Mutating a minibinder against a phage metallophosphatase

The target is a metallophosphatase from unclassified Caudoviricetes.

Target sequence: MKHYPNGRNRFADVDELDEHMIAEWNARIGRKDRVYHVGDFGGWDIEKSTKVLRRLNGQKFLVPGNHDKKHIKDEKFRSQWSMIYPYSYAEISCEGQSIVLCHFPIWEWMQIHRGWWHIHGHVHGKPTGIPGKILDVGVDGHNLLPWSWEEVVEHMANRPTRTHHEH

Starting binder: MFFEQQSGNALKRIEIMKRYIIRKKRGDLEGEEAEELEKEAMKILKRIKGSNMYKKFMRLLNQ

Computed backbone of the complex, before any changes:
């Protein structure tokens, strides 16, 4: 018979999974770090999602996904974000690199032939077959953890810049 | 700087894992809903194998 802390609360220890995720996030991400979420933030329980979000380090930017609509209407949820982009698409610059953020994978993106990167989610780690400097940053394929800038840079360095004028 | 899609997907995945552990410890794994939950939990487990989260999950499941 396995025992649990505090007797009658035998299943409270499954909440250790939540605490573990928060601890691993905060060990990697500092309070001043910028974190771009490419959509679909939030579990089924918006209040729990907001409480977890408040405990996670970082200045958080949301590029909305198709399941964020209800959550972004909630004031407590919204207040946790440094910015919520108006569309599922954004163009940003990081360390001099231009990046197209979109919740959905795009076959062809802004300035693809000039080495712009595309970062997306939505497909939950399933291969897209899209060539070029593109990355699915879904946590499902990354041990439920965010991608660091260094990991993104390494991934993109291993992918060719795509051109349509090979002819 | 950090990029991710879905800390909320992480929350959803964790919730699936927690529900599975609870049902398994109750012996409540019969029926189509329980079978679908088990399928989803196993899919998550496969994708995170070797991680610290996997080790935590397996410890909780086996205690």
């Amino acid at each position: 018979m396995k025992h649990y802390p505090n007797g009658r609360n035998r299943f409270a220890d499954v909440d250790e999974l939540d605490e573990h995720m928060i601890a691993e996030w905060n060990a990697r991400i500092g309070r001043k770090d910028r974190v771009y979420h490419v959509g679909d933030f939030g579990g089924w329980d918006i209040e729990k999602s907001t409480k977890v979000l408040r405990r996670l380090n970082g200045q958080k930017f949301l590029v909305p996904g198709n399941h964020d609509k209800k959550h972004i209407k909630d004031e407590k949820f919204r207040s946790q974000w440094s910015m919520i982009y108006p569309y599922s698409y954004a163009e940003i610059s990081c360390e001099g690199q231009s990046i197209v953020l979109c919740h959905f994978p795009i076959w062809e993106w802004m300035q693809i032939h000039r080495g712009w990167w595309h970062i997306h989610g939505h497909v939950h780690g399933k291969p897209t077959g899209i060539p070029g400097k593109i990355l699915d940053v879904g946590v499902d394929g990354h041990n439920l953890l965010p991608w660091s800038w260094e990991e993104v840079v390494e991934h993109m360095a291993n992918r060719p810049t795509r051109t349509h004028h090979e002819h | 700087m950090f990029f991710e899609q879905q800390s909320g997907n992480a929350l959803k995945r964790i919730e699936i894992m927690k529900r599975y552990i609870i049902r398994k410890k109750r012996g409540d794994l019969e029926g189509e809903e329980a079978e679908e939950l088990e399928k989803e939990a196993m899919k998550i487990l496969k994708r995170i194998k070797g991680s610290n989260m996997y080790k935590k999950f397996m410890r909780l499941l086996n205690q």

All structures and outcomes here are model predictions, untested by experiment.

Problem 1. The first trial combines Ala10→Tyr and Leu60→Tyr in the starting binder, our initial incumbent, or best design so far. Tag its predicted binding: better, worse or tie.

Solution. Worse. Helical Ala10 grazes the target's Val139 and Leu144, while Leu60, in the third helix, rests against target Asp13, Glu16 and Leu17. The variant cannot be placed reliably, and either bulky ring could be responsible.

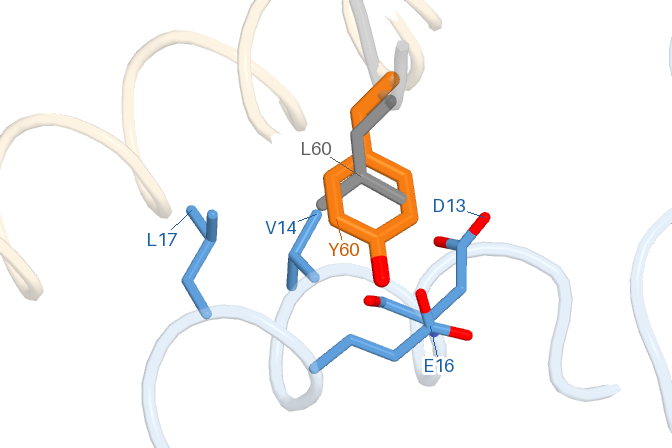
Leu60→Tyr overlaid on the earlier pose near target Asp13, Glu16 and Leu17, with the old side chain gray, the new orange and target residues blue. Here and below, any dashes link polar atoms that lie close in one sampled model; a bond that most other predictions lack is treated as absent in the text.

Problem 2. Claim: the Glu4→Phe variant and the incumbent are predicted to bind about equally. True or false?

Solution. False; the variant is predicted to bind better. Glu4, in the binder's strand, hydrogen-bonds to target His37. Phe4 instead enters a hydrophobic pocket of target Tyr36, Ile92, Leu101, Ile119, Val137, Trp149 and Val152, its backbone pairing with Trp147. Binder Phe3 previously sat there, so the strand has slipped by one residue, plausibly burying more nonpolar surface. This variant becomes the incumbent.

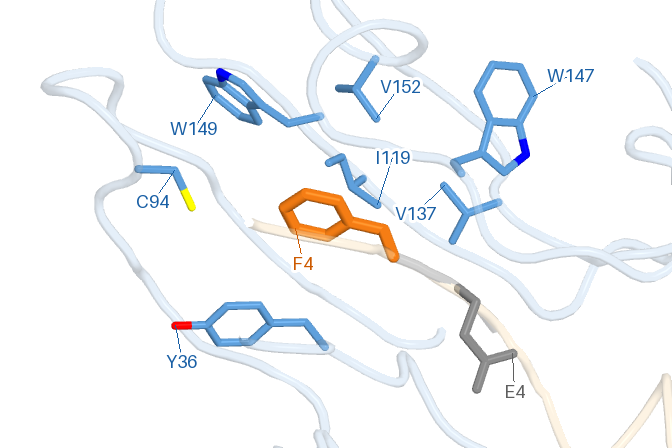
Glu4→Phe with target Tyr36, Ile119, Val137 and Trp149.

Problem 3. Is predicted binding lower or higher after Phe3→Lys?

Solution. Neither; essentially the same. The strand's Phe3 lies against target Ile29, Val35 and Pro146, with backbone bonds to Arg34 and Tyr36. Lys3 moves beside Cys94 and the like-charged Arg34, pairing with Trp149's backbone. Rearrangement may offset the lost ring. The incumbent stays.

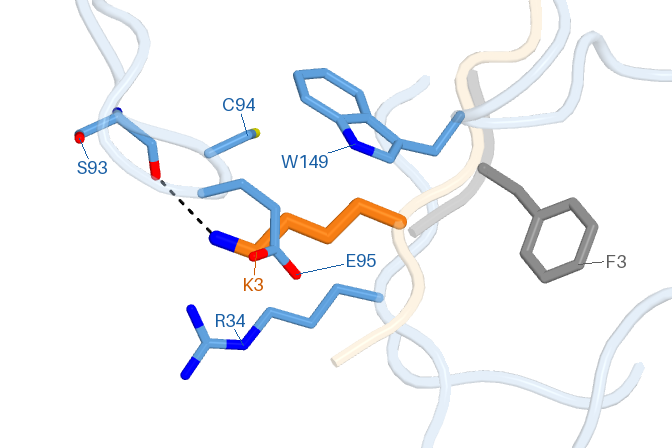
Phe3→Lys near target Arg34, Cys94 and Trp149, with the old binder overlaid on the new pose.

Problem 4. Tag the Leu11→Val variant's predicted binding: better, worse or tie.

Solution. Worse. From the first helix, Leu11 nestles against target Phe41, Ser49 and Val52. Valine only brushes Met21 and Val52, and is probably too short to fill the space.

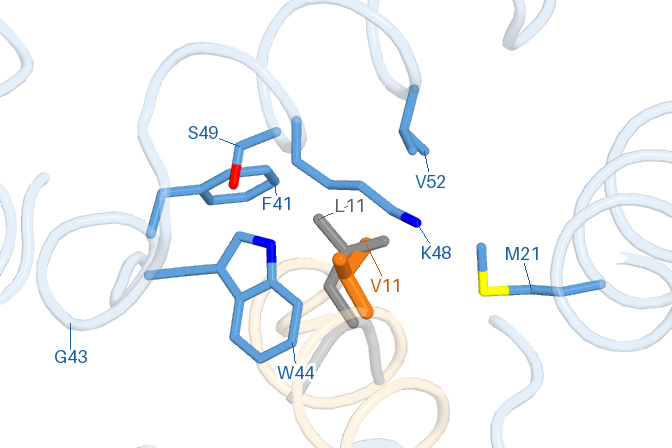
Leu11→Val with target Met21, Phe41, Ser49 and Val52.

Problem 5. Claim: Met53→Ala leaves predicted binding about equal to the incumbent's. True or false?

Solution. False; it is far worse. Met53 extends from the third helix onto target His20 and Met21. With alanine, no dependable complex emerges, suggesting that the long nonpolar side chain anchors this helix.

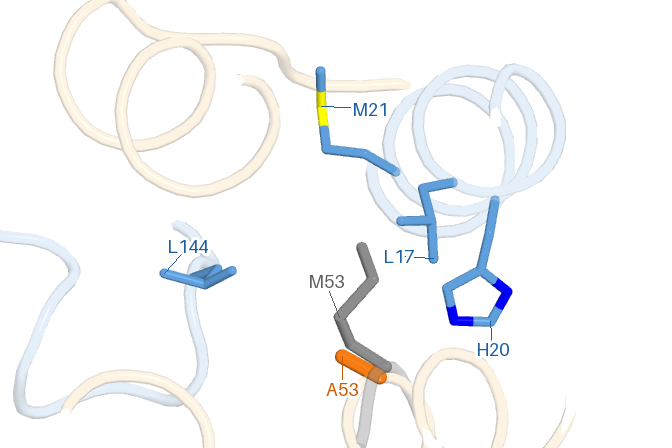
Met53→Ala overlaid on the earlier pose near target His20 and Met21.

Problem 6. Is predicted binding lower or higher after Leu60→Tyr alone?

Solution. Much lower. Leu60 lies against target Glu16 and Leu17, whereas tyrosine leaves the binder's placement uncertain. The ring may be too bulky. This mutation could account for the first trial's result, though Ala10→Tyr's own effect remains unknown.

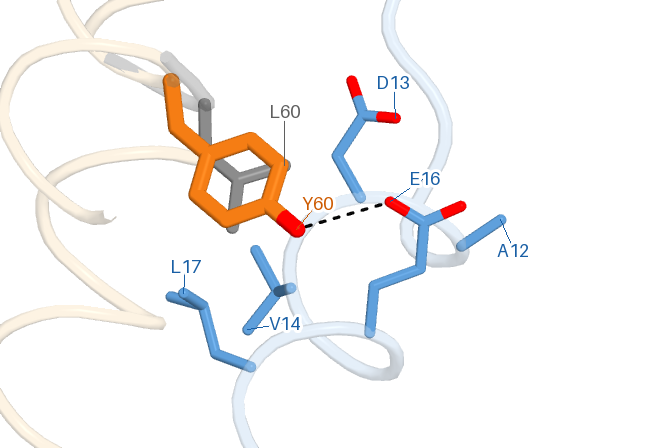
Leu60→Tyr with target Asp13, Glu16 and Leu17.

Problem 7. Tag the Leu60→Asn variant's predicted binding: better, worse or tie.

Solution. Worse, by a wide margin, and again without a trustworthy structure. Asparagine is near leucine in size but polar, so the contact with target Leu17 seems to need hydrophobic character too.

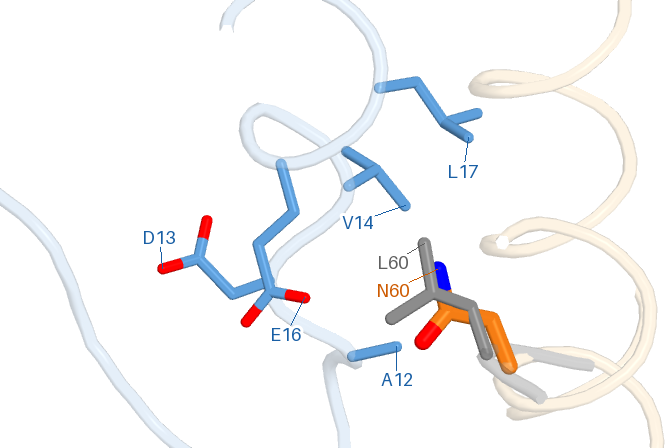
Leu60→Asn overlaid on the earlier pose near target Glu16 and Leu17.

Problem 8. Claim: a variant with Phe4→Arg and Gln6→Tyr is predicted to bind about as well as the incumbent. True or false?

Solution. False; it fares far worse. Phe4 fills the target's hydrophobic pocket, while Gln6, further along the strand, hydrogen-bonds to the backbones of target His122 and Val137. The variant has no reliable placement. Burying a charge would be costly, but this trial cannot separate that from the tyrosine's effect.

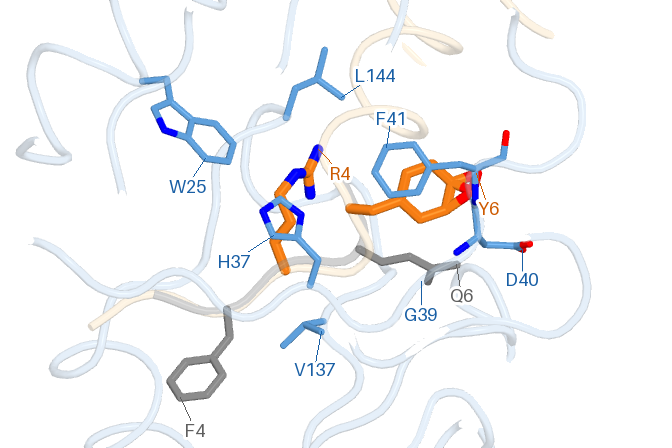
Phe4→Arg and Gln6→Tyr, with target Trp25, His37, Phe41 and Val137 drawn.

Problem 9. Is predicted binding lower or higher after Arg47→His?

Solution. Neither; essentially the same. Both side chains reach from the second helix to touch target Asp140. Arginine makes no salt bridge there, so its charge may contribute little. The incumbent is kept.

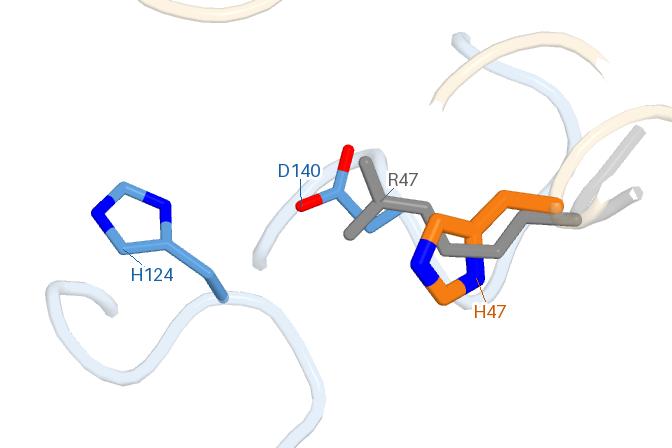
Arg47→His with target His124 and Asp140.

Problem 10. Tag the Asn52→Gln variant's predicted binding: better, worse or tie.

Solution. Tie. Both amides, in the third helix, merely skim target His20 and Glu24. Elsewhere, binder Met53 gains contact with target Leu17, and binder Lys56 loses its salt bridge to Glu16. The mutation is not retained.

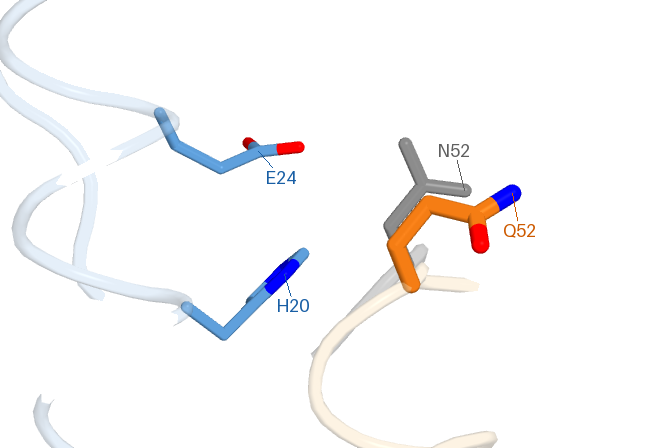
Asn52→Gln with target His20 and Glu24.

Problem 11. Claim: the Ser7→Trp variant and the incumbent are predicted to bind about equally. True or false?

Solution. True, about equally. Ser7, in the loop after the strand, hydrogen-bonds to target His37 and touches Phe41. Tryptophan gives up that bond but also reaches target Trp25, Leu53 and Leu56. The broader contact brings no net gain, so the incumbent stands.

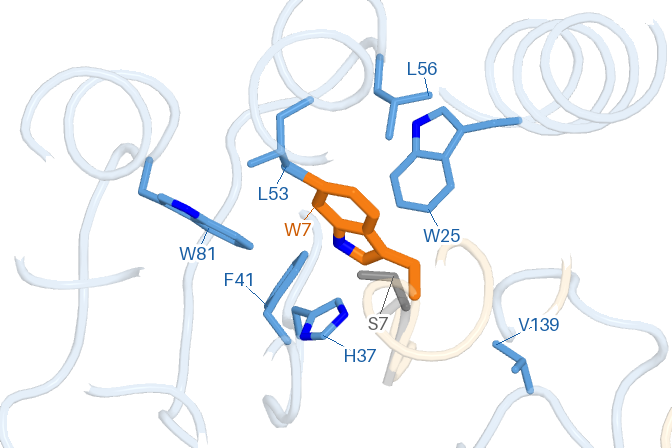
Ser7→Trp with target Trp25, His37, Phe41, Leu53 and Leu56.

Problem 12. Is predicted binding lower or higher after Phe57→Tyr?

Solution. Far lower. Phe57, in the third helix, meets target Leu17 only lightly, yet the variant cannot be positioned with confidence. That slight contact does not explain the loss; perhaps the added hydroxyl disturbs the binder's own core.

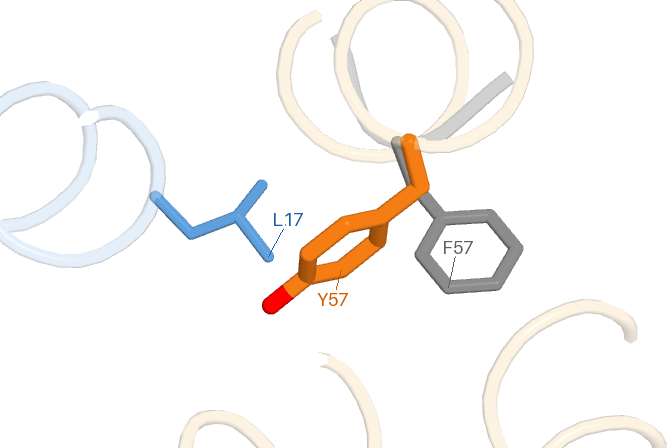
Phe57→Tyr overlaid on the earlier pose beside target Leu17.

Problem 13. Tag the Leu60→Ile variant's predicted binding: better, worse or tie.

Solution. Tie. Isoleucine preserves the contacts with target Glu16 and Leu17 and adds Asp13. Alongside the tyrosine and asparagine results, this suggests that the position needs a medium-sized aliphatic side chain. Leucine stays.

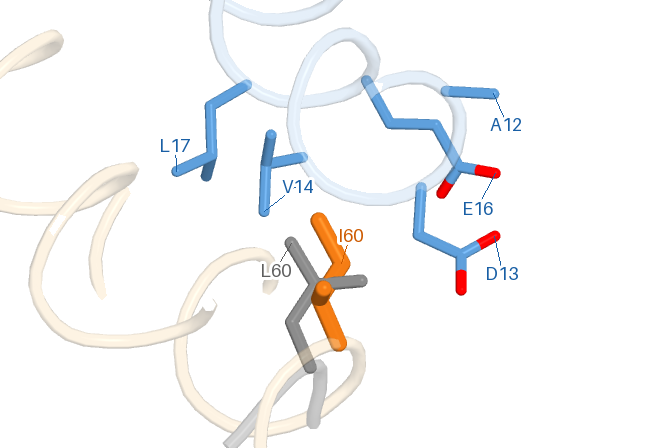
Leu60→Ile with target Asp13, Glu16 and Leu17.

Problem 14. Claim: Ser7→Gly leaves predicted binding about equal to the incumbent's. True or false?

Solution. False; the variant is predicted to bind better. Glycine loses serine's hydrogen bond to target His37 and only grazes His37, Gly39, Asp40 and Phe41. Contacts do not explain the gain, although glycine's backbone freedom may ease the turn from strand to helix. This is the new incumbent.

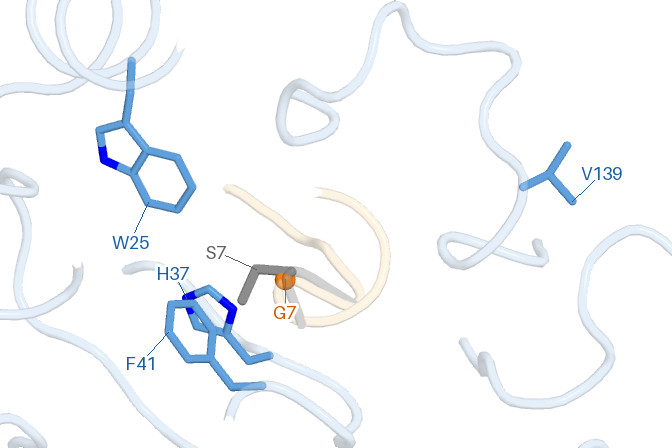
Ser7→Gly with target Trp25, His37, Phe41 and Val139.

Problem 15. With Gly7 in place, is predicted binding lower or higher after Phe57→Tyr?

Solution. Far lower again. Phe57 now sits firmly against target Leu17, and tyrosine still yields no credible complex. A hydroxyl appears unwelcome here in either background.

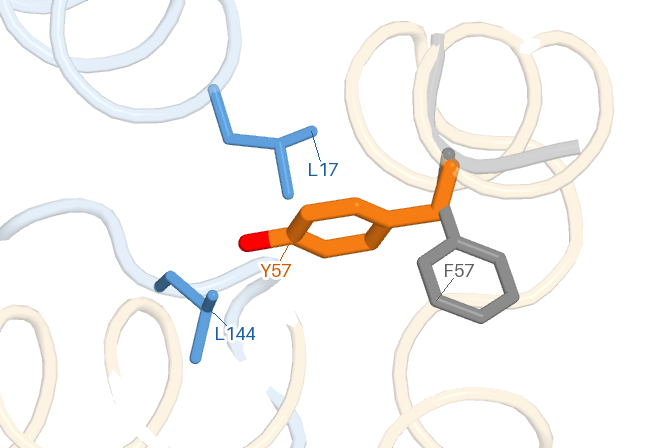
Phe57→Tyr overlaid on the earlier pose near target Leu17 and Leu144.

Problem 16. Tag the predicted binding of the variant with Phe2→Arg and Gln5→Ile: better, worse or tie.

Solution. Better, by a large margin. Phe2, just before the strand, lies against target Arg34, Cys94, Glu95 and Trp149. Arg2 instead forms a salt bridge with target Asp33 and hydrogen-bonds to Arg28's backbone. Gln5 touches target Trp25 and Pro146, whereas Ile5 enters the hydrophobic pocket, meeting Tyr36, Val38, Leu101, Ile119 and Val137.

The pose shifts as the strand slips again: binder Phe4 moves to target Ile29 and Val35, and binder Phe3 to Tyr36, Ile92 and Trp149. Isoleucine suits both a strand and a nonpolar pocket, but neither mutation can be credited alone. Both are kept.

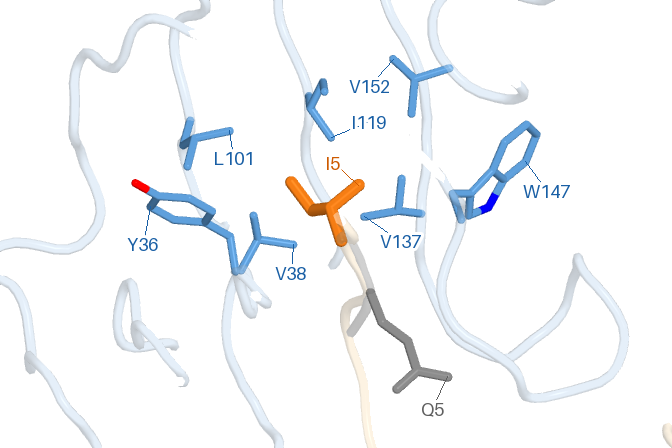
Gln5→Ile with target Tyr36, Val38, Leu101, Ile119 and Val137.

The best design overall carries Phe2→Arg, Glu4→Phe, Gln5→Ile and Ser7→Gly. Its interface is modelled confidently, and it is predicted to bind far better than the start.

Final binder: MRFFIQGGNALKRIEIMKRYIIRKKRGDLEGEEAEELEKEAMKILKRIKGSNMYKKFMRLLNQ

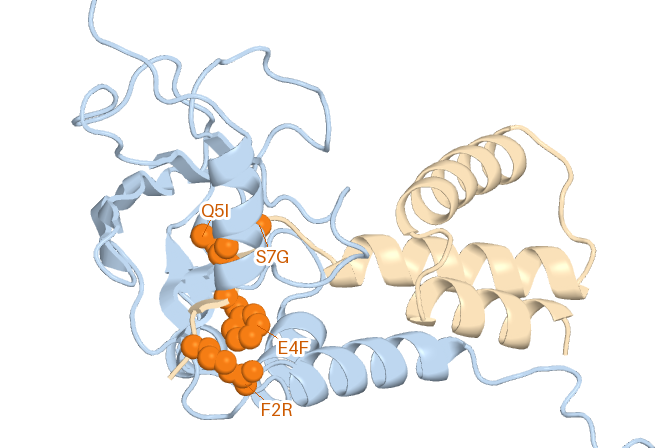
The whole final complex, with the target pale blue, the binder pale orange and side chains that differ from the start as orange spheres.

For this target, the predictions favor a strand that pairs with the target's backbone on both sides, at Arg34 to Val38 and at Val137, Val139, Trp147 and Trp149. Hydrophobic side chains suit binder positions 3 to 5, with one filling the pocket around target Leu101 and Ile119. Which one does so depends on the strand's register. In the best arrangement, binder Arg2 meets target Asp33, and flexible Gly7 follows the strand.

On the binder's helices, the predictions favor leucine at 11 against target Val52, methionine at 53 against His20 and Met21, and phenylalanine at 57 with leucine or isoleucine at 60 against Leu17. Positions 47 and 52 tolerate the conservative swaps tried. The predictions argue against shortening 11 or 53, tyrosine at 57 or 60, asparagine at 60, and combining arginine at 4 with tyrosine at 6.